The binder covers a patch of a bacterial putative acetyltransferase where beta strands meet neighbouring loops and a stretch of helix. This surface mixes aromatic and aliphatic side chains with polar and charged ones, and the 70-residue minibinder lies against it with two helices. Nothing here is measured: the structures and all effects on binding are a model's predictions.

Target sequence: MSTQQDVPGDAQRPEPEIHDEPGLRLVDNTTSGRVELWLDQTFIGFEGVEKHPDGTLELQHTIIDERHGRQGYARTLVTLLLEACQAAGVLVRPTCTYVQDYLERFPQYRSAVAD

Starting binder sequence: HIYTKEEIIIYKISLGIVSGILDRAEYLLFFSKEENVTKEEIEELKKISEIAKFLFREFYEIEKEIKRQQ

Each step makes one substitution in the incumbent, the best binder so far.

The first is E26S, in helix 1, where the binder's Glu26 forms a salt bridge with target Arg34 and rests against target His61 and Ile63. The variant ranks far lower than the start. The model cannot place it reliably, but serine is plausibly too short to cover these strand residues.

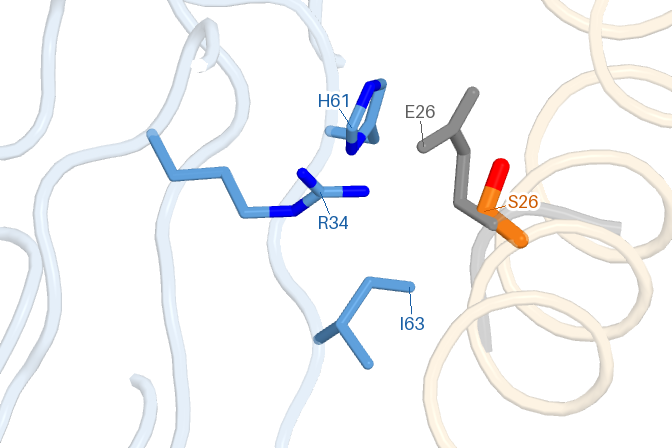
E26S laid onto the earlier pose, with the old side chain gray, the new one orange, and target Arg34, His61 and Ile63 blue. Here and below, any dashes link polar atoms that lie close in one sampled model; only those that persist from model to model count as bonds in the text.

One helical turn along, F30V replaces a ring that sits against target Arg34, Phe43 and Phe46. This is predicted to impair binding severely. No dependable complex emerges; valine probably lacks the reach for this aromatic patch, and its beta branching suits helices poorly.

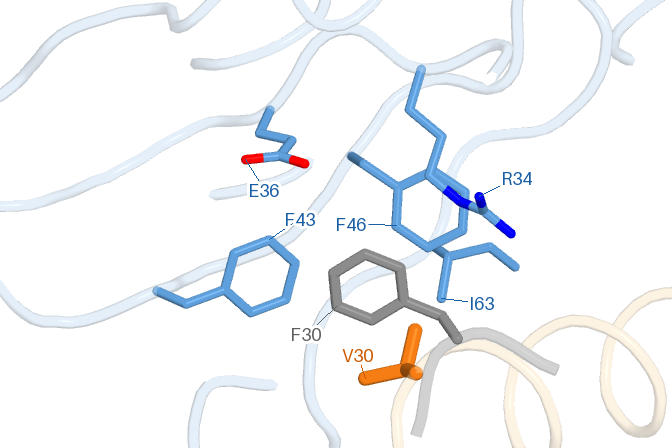
F30V laid onto the earlier pose, near target Arg34, Phe43 and Phe46.

In helix 2, K53L changes a lysine that lies against target Gln60. The variant underperforms badly in silico. Its placement is uncertain, so contacts cannot explain the result, though leucine may be a poor match for these polar surroundings.

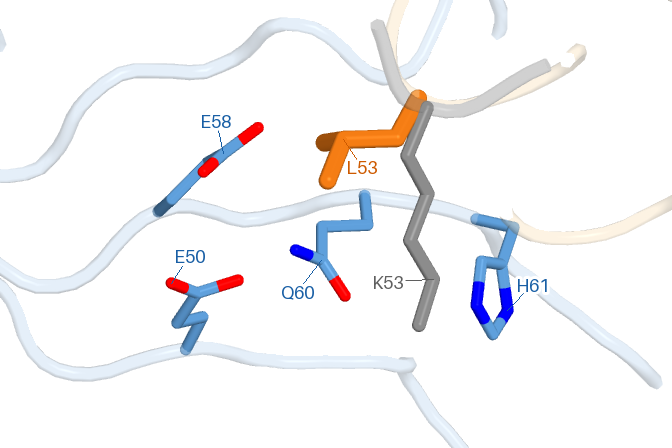
K53L laid onto the earlier pose, near target Glu50, Glu58, Gln60 and His61.

L15K alters a helix 1 leucine that touches target Thr97. The design ranks far higher and becomes the incumbent. Lys15 keeps that contact and adds a hydrogen bond to target Gln100. Lysine seems to suit this polar helix because its carbon chain can pack while its amino group donates a hydrogen bond.

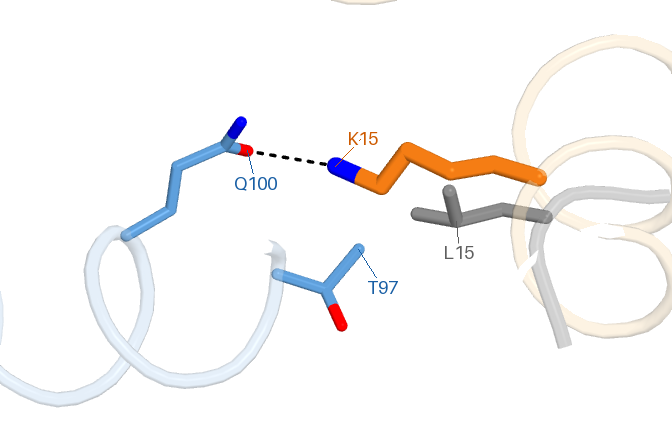
L15K beside target Thr97 and Gln100.

R57T acts on a helix 2 arginine that forms salt bridges with target Glu50 and Glu58. By the score, the result is inferior. Thr57 only grazes Glu58, and the likely cost is the loss of a long, positive side chain facing the acidic pair.

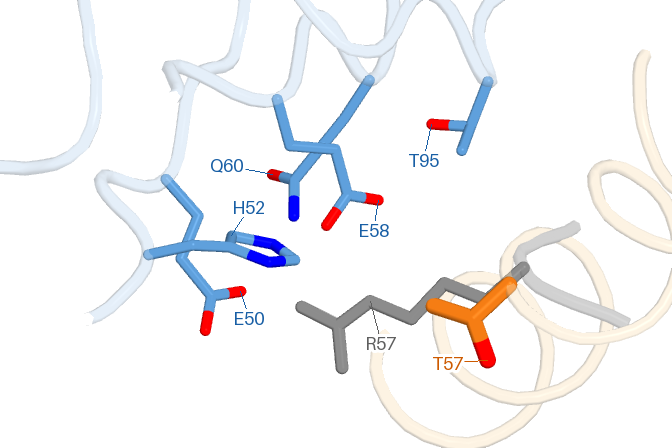
R57T with target Glu50, Glu58 and their neighbours.

F30L puts leucine in place of the ring that meets target Arg34, Phe43 and Phe46. It ranks lower. Leu30 still reaches both phenylalanines but loses Arg34, and the drop comes even though binder Glu35 no longer sits near the like-charged target Glu66. Taken with valine, this suggests that the site prefers a broad, flat ring to a smaller hydrophobic group.

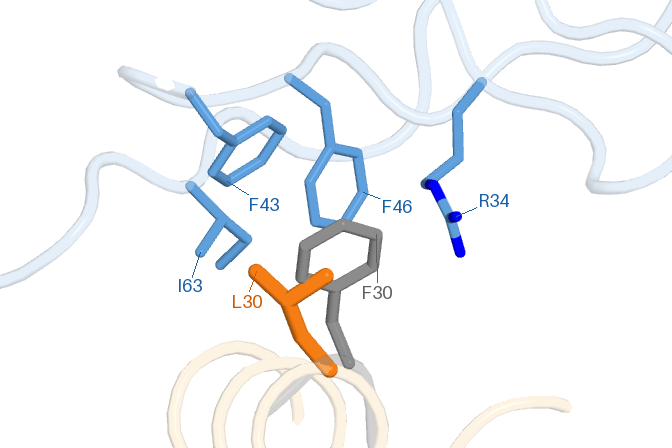
F30L among target Arg34, Phe43, Phe46 and Ile63.

K15A shortens the lysine that contacts target Thr97 and Gln100. The substitution is predicted to impair binding. Alanine makes no lasting contact with the target, presumably because a methyl group cannot span the gap.

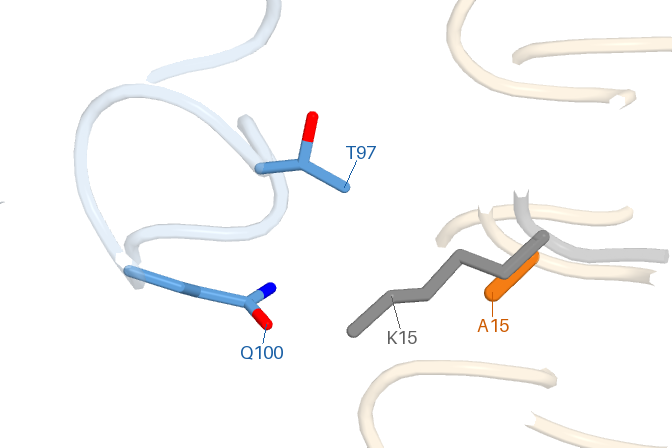
K15A beside target Thr97 and Gln100.

S19F exchanges a helix 1 serine that nestles against target Thr97 and hydrogen bonds to it. This design underperforms in silico. Phe19 merely brushes Thr97, binder Lys15 loses its bond to target Gln100, and binder Tyr27 loses its contact with target Asp65 and its bond to the Glu66 backbone. Such scattered losses suggest that the bulky ring shifts the whole helix.

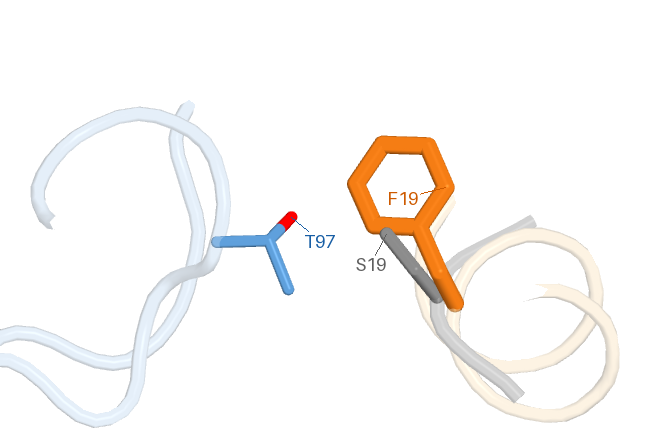
S19F beside target Thr97.

E26M returns to Glu26, which in this incumbent touches target His61 and Ile63 but has no salt bridge to Arg34. The variant is superior by the score and is carried forward. Met26 lies against His61. Elsewhere, binder Lys53 trades target Gln60 for a salt bridge with Glu50, and binder Phe56 and Tyr60 gain contacts with target His61 and Gln100, respectively. Binder Ser19 loses its hydrogen bond, and Leu22 its contact with target His61. Considering serine too, length seems to matter more than charge here, although the rearrangement blurs the cause.

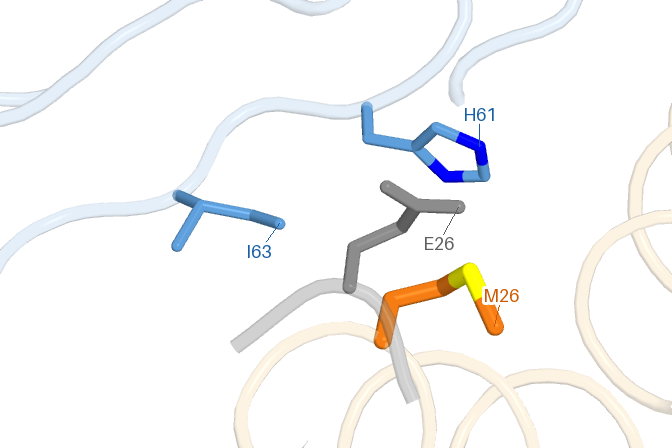
E26M beside target His61 and Ile63.

Y27H swaps a helix 1 tyrosine that leans on target Ile63 and Glu66 and hydrogen bonds to the Glu66 backbone. It ranks far lower. The model settles on no trustworthy arrangement; histidine may be too short to supply both the packing and the bond.

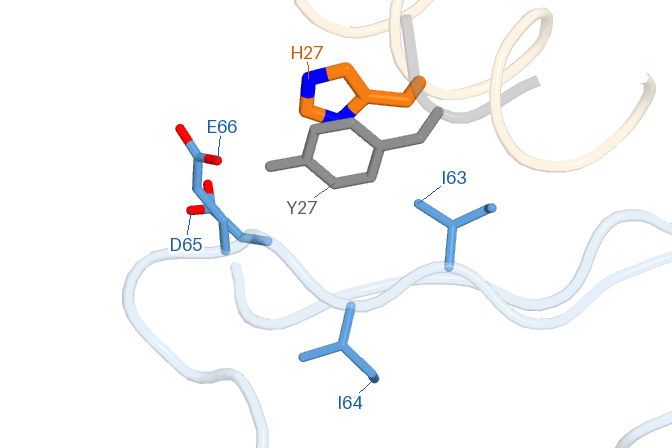
Y27H with target Ile63, Ile64, Asp65 and Glu66.

With K15F, a ring replaces the lysine that hydrogen bonds to target Gln100. The outcome is far inferior by the score. Phe15 meets target Thr97 but cannot make that bond, and binder Phe56 parts from target His61. Leucine, alanine and phenylalanine all trail lysine, which points to the value of its polar tip.

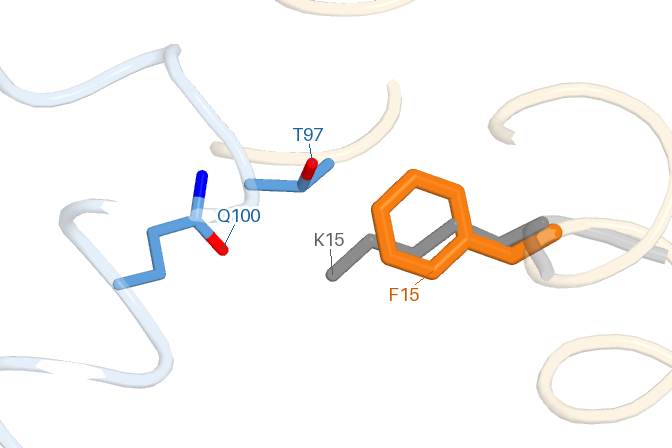
K15F beside target Thr97 and Gln100.

F56M changes a helix 2 ring that rests on target His61 and Thr97. It is predicted to improve binding and joins the incumbent. Met56 only skims target Thr95 and Thr97, but binder Ser19 regains its bond to Thr97 and binder Leu22 returns to target His61. The Lys53 salt bridge and the contact of binder Tyr60 with target Gln100 disappear. A slimmer, flexible side chain may help by letting helix 1 settle against the target.

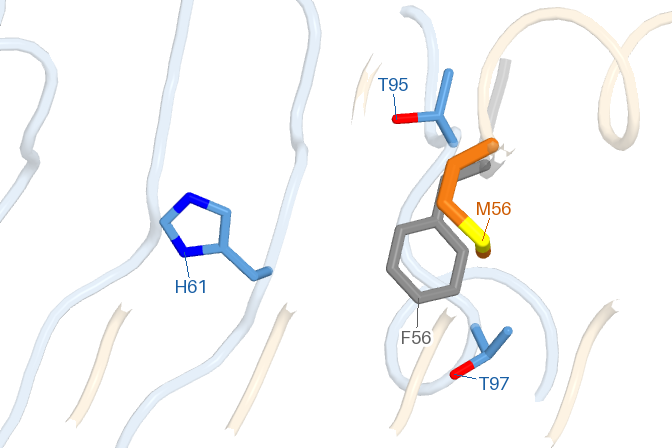
F56M among target His61, Thr95 and Thr97.

Y27H now recurs in the new incumbent, where Tyr27 touches target Ile63, Asp65 and Glu66 and bonds to the Glu66 backbone. The variant ranks lower. His27 retains only the packing against Glu66, supporting the idea that tyrosine's reach and hydroxyl both contribute.

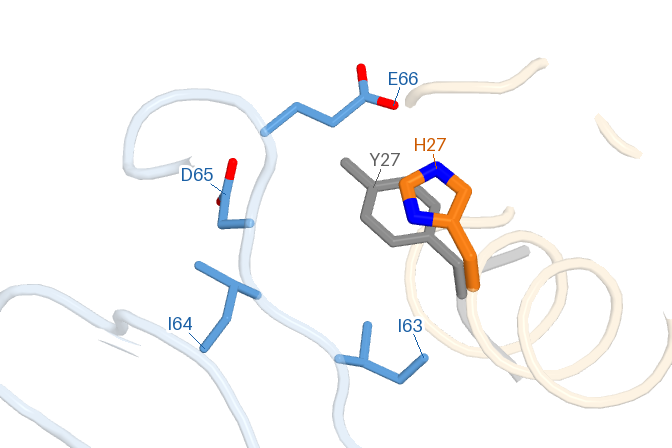
Y27H near target Ile63, Ile64, Asp65 and Glu66.

R57K substitutes lysine for the arginine paired with target Glu50 and Glu58. The ranking is essentially unchanged, so the incumbent stays. Lys57 bridges to Glu50 and still lies along Glu58, while binder Lys53 leaves target Gln60. Compared with threonine, this suggests that either long, positive side chain will serve.

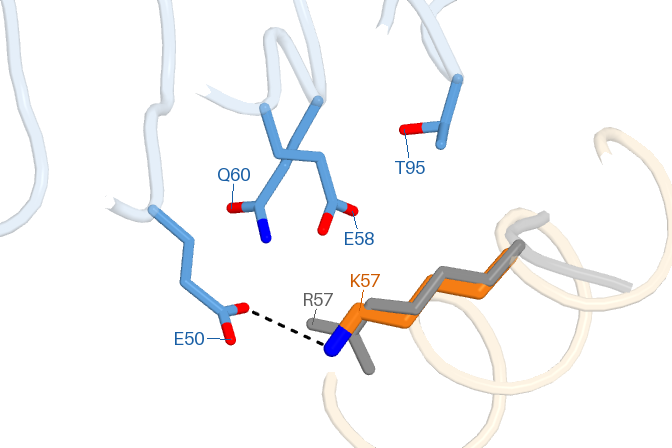
R57K with target Glu50, Glu58, Gln60 and Thr95.

K53T replaces the lysine resting against target Gln60. The two designs are about level by the score, and lysine is retained. Thr53 has only a glancing contact with Gln60, and binder Leu22 loses target His61. Close packing on Gln60 thus appears dispensable. Leucine's earlier result may reflect its hydrophobicity or shape, though it comes from a different incumbent.

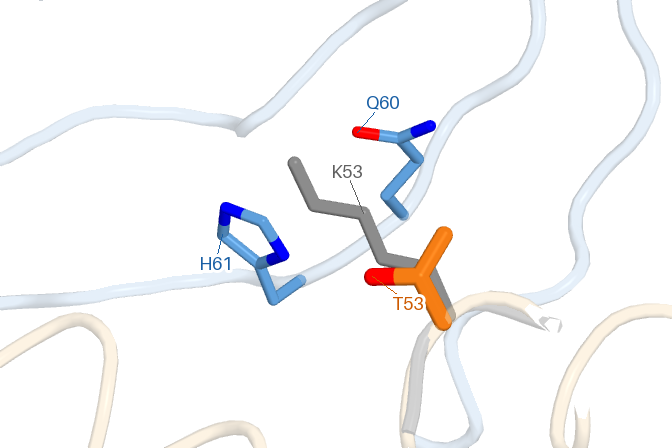
K53T beside target Gln60 and His61.

D23N removes the charge from a helix 1 aspartate that touches target Ile63. It performs about equally in silico and is not carried forward. Asn23 keeps the contact, which probably depends more on shape than on charge.

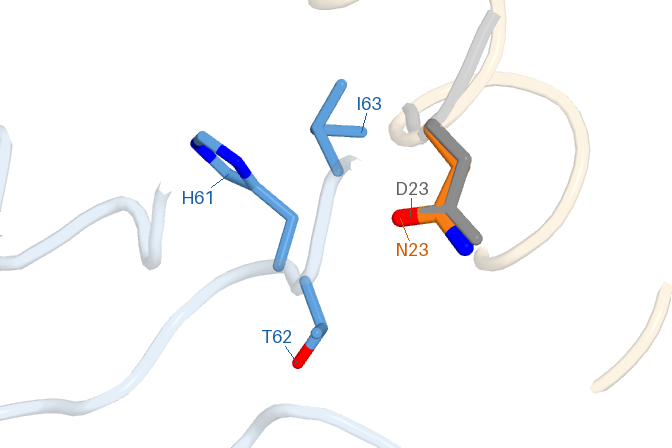
D23N beside target His61, Thr62 and Ile63.

The best design overall carries L15K, E26M and F56M. It ranks far higher than the start, and its interface is predicted with confidence.

Final binder sequence: HIYTKEEIIIYKISKGIVSGILDRAMYLLFFSKEENVTKEEIEELKKISEIAKFLMREFYEIEKEIKRQQ

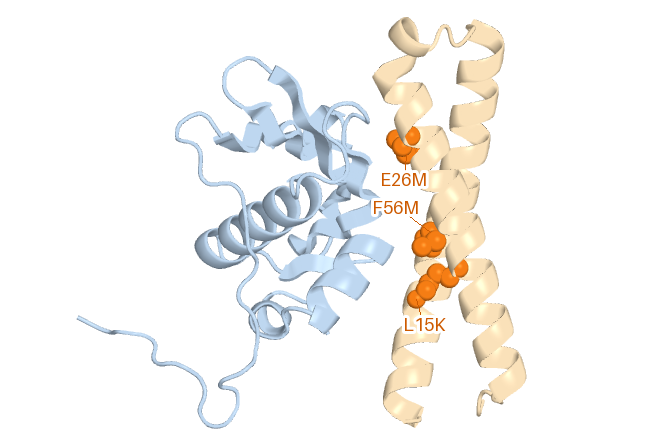
The final complex, with the target pale blue, the binder pale orange and the side chains that differ from the start as orange spheres.

On binder helix 1, the predictions favor two aromatic anchors: Phe30 against target Arg34, Phe43 and Phe46, and Tyr27 across target Ile63, Asp65 and Glu66 with its backbone hydrogen bond. They also favor a long side chain such as methionine at 26 over target His61 and Ile63, a small polar one at 19 beside target Thr97, and lysine at 15 reaching target Gln100. On helix 2, position 57 does best with a long, positive residue facing target Glu50 and Glu58, and methionine is preferred to phenylalanine at 56. Asparagine at 23 and threonine at 53 are tolerated. Binder Leu22, Phe31 and Tyr60 add packing, and Arg24 and Lys67 add salt bridges, but no step tests them directly.

The changes to avoid, according to the model, are shrinking the side chains at 26, 27 or 30, adding bulk at 19, placing a nonpolar residue at 15 or leucine at 53, and leaving the target's acidic pair without a positive partner at 57.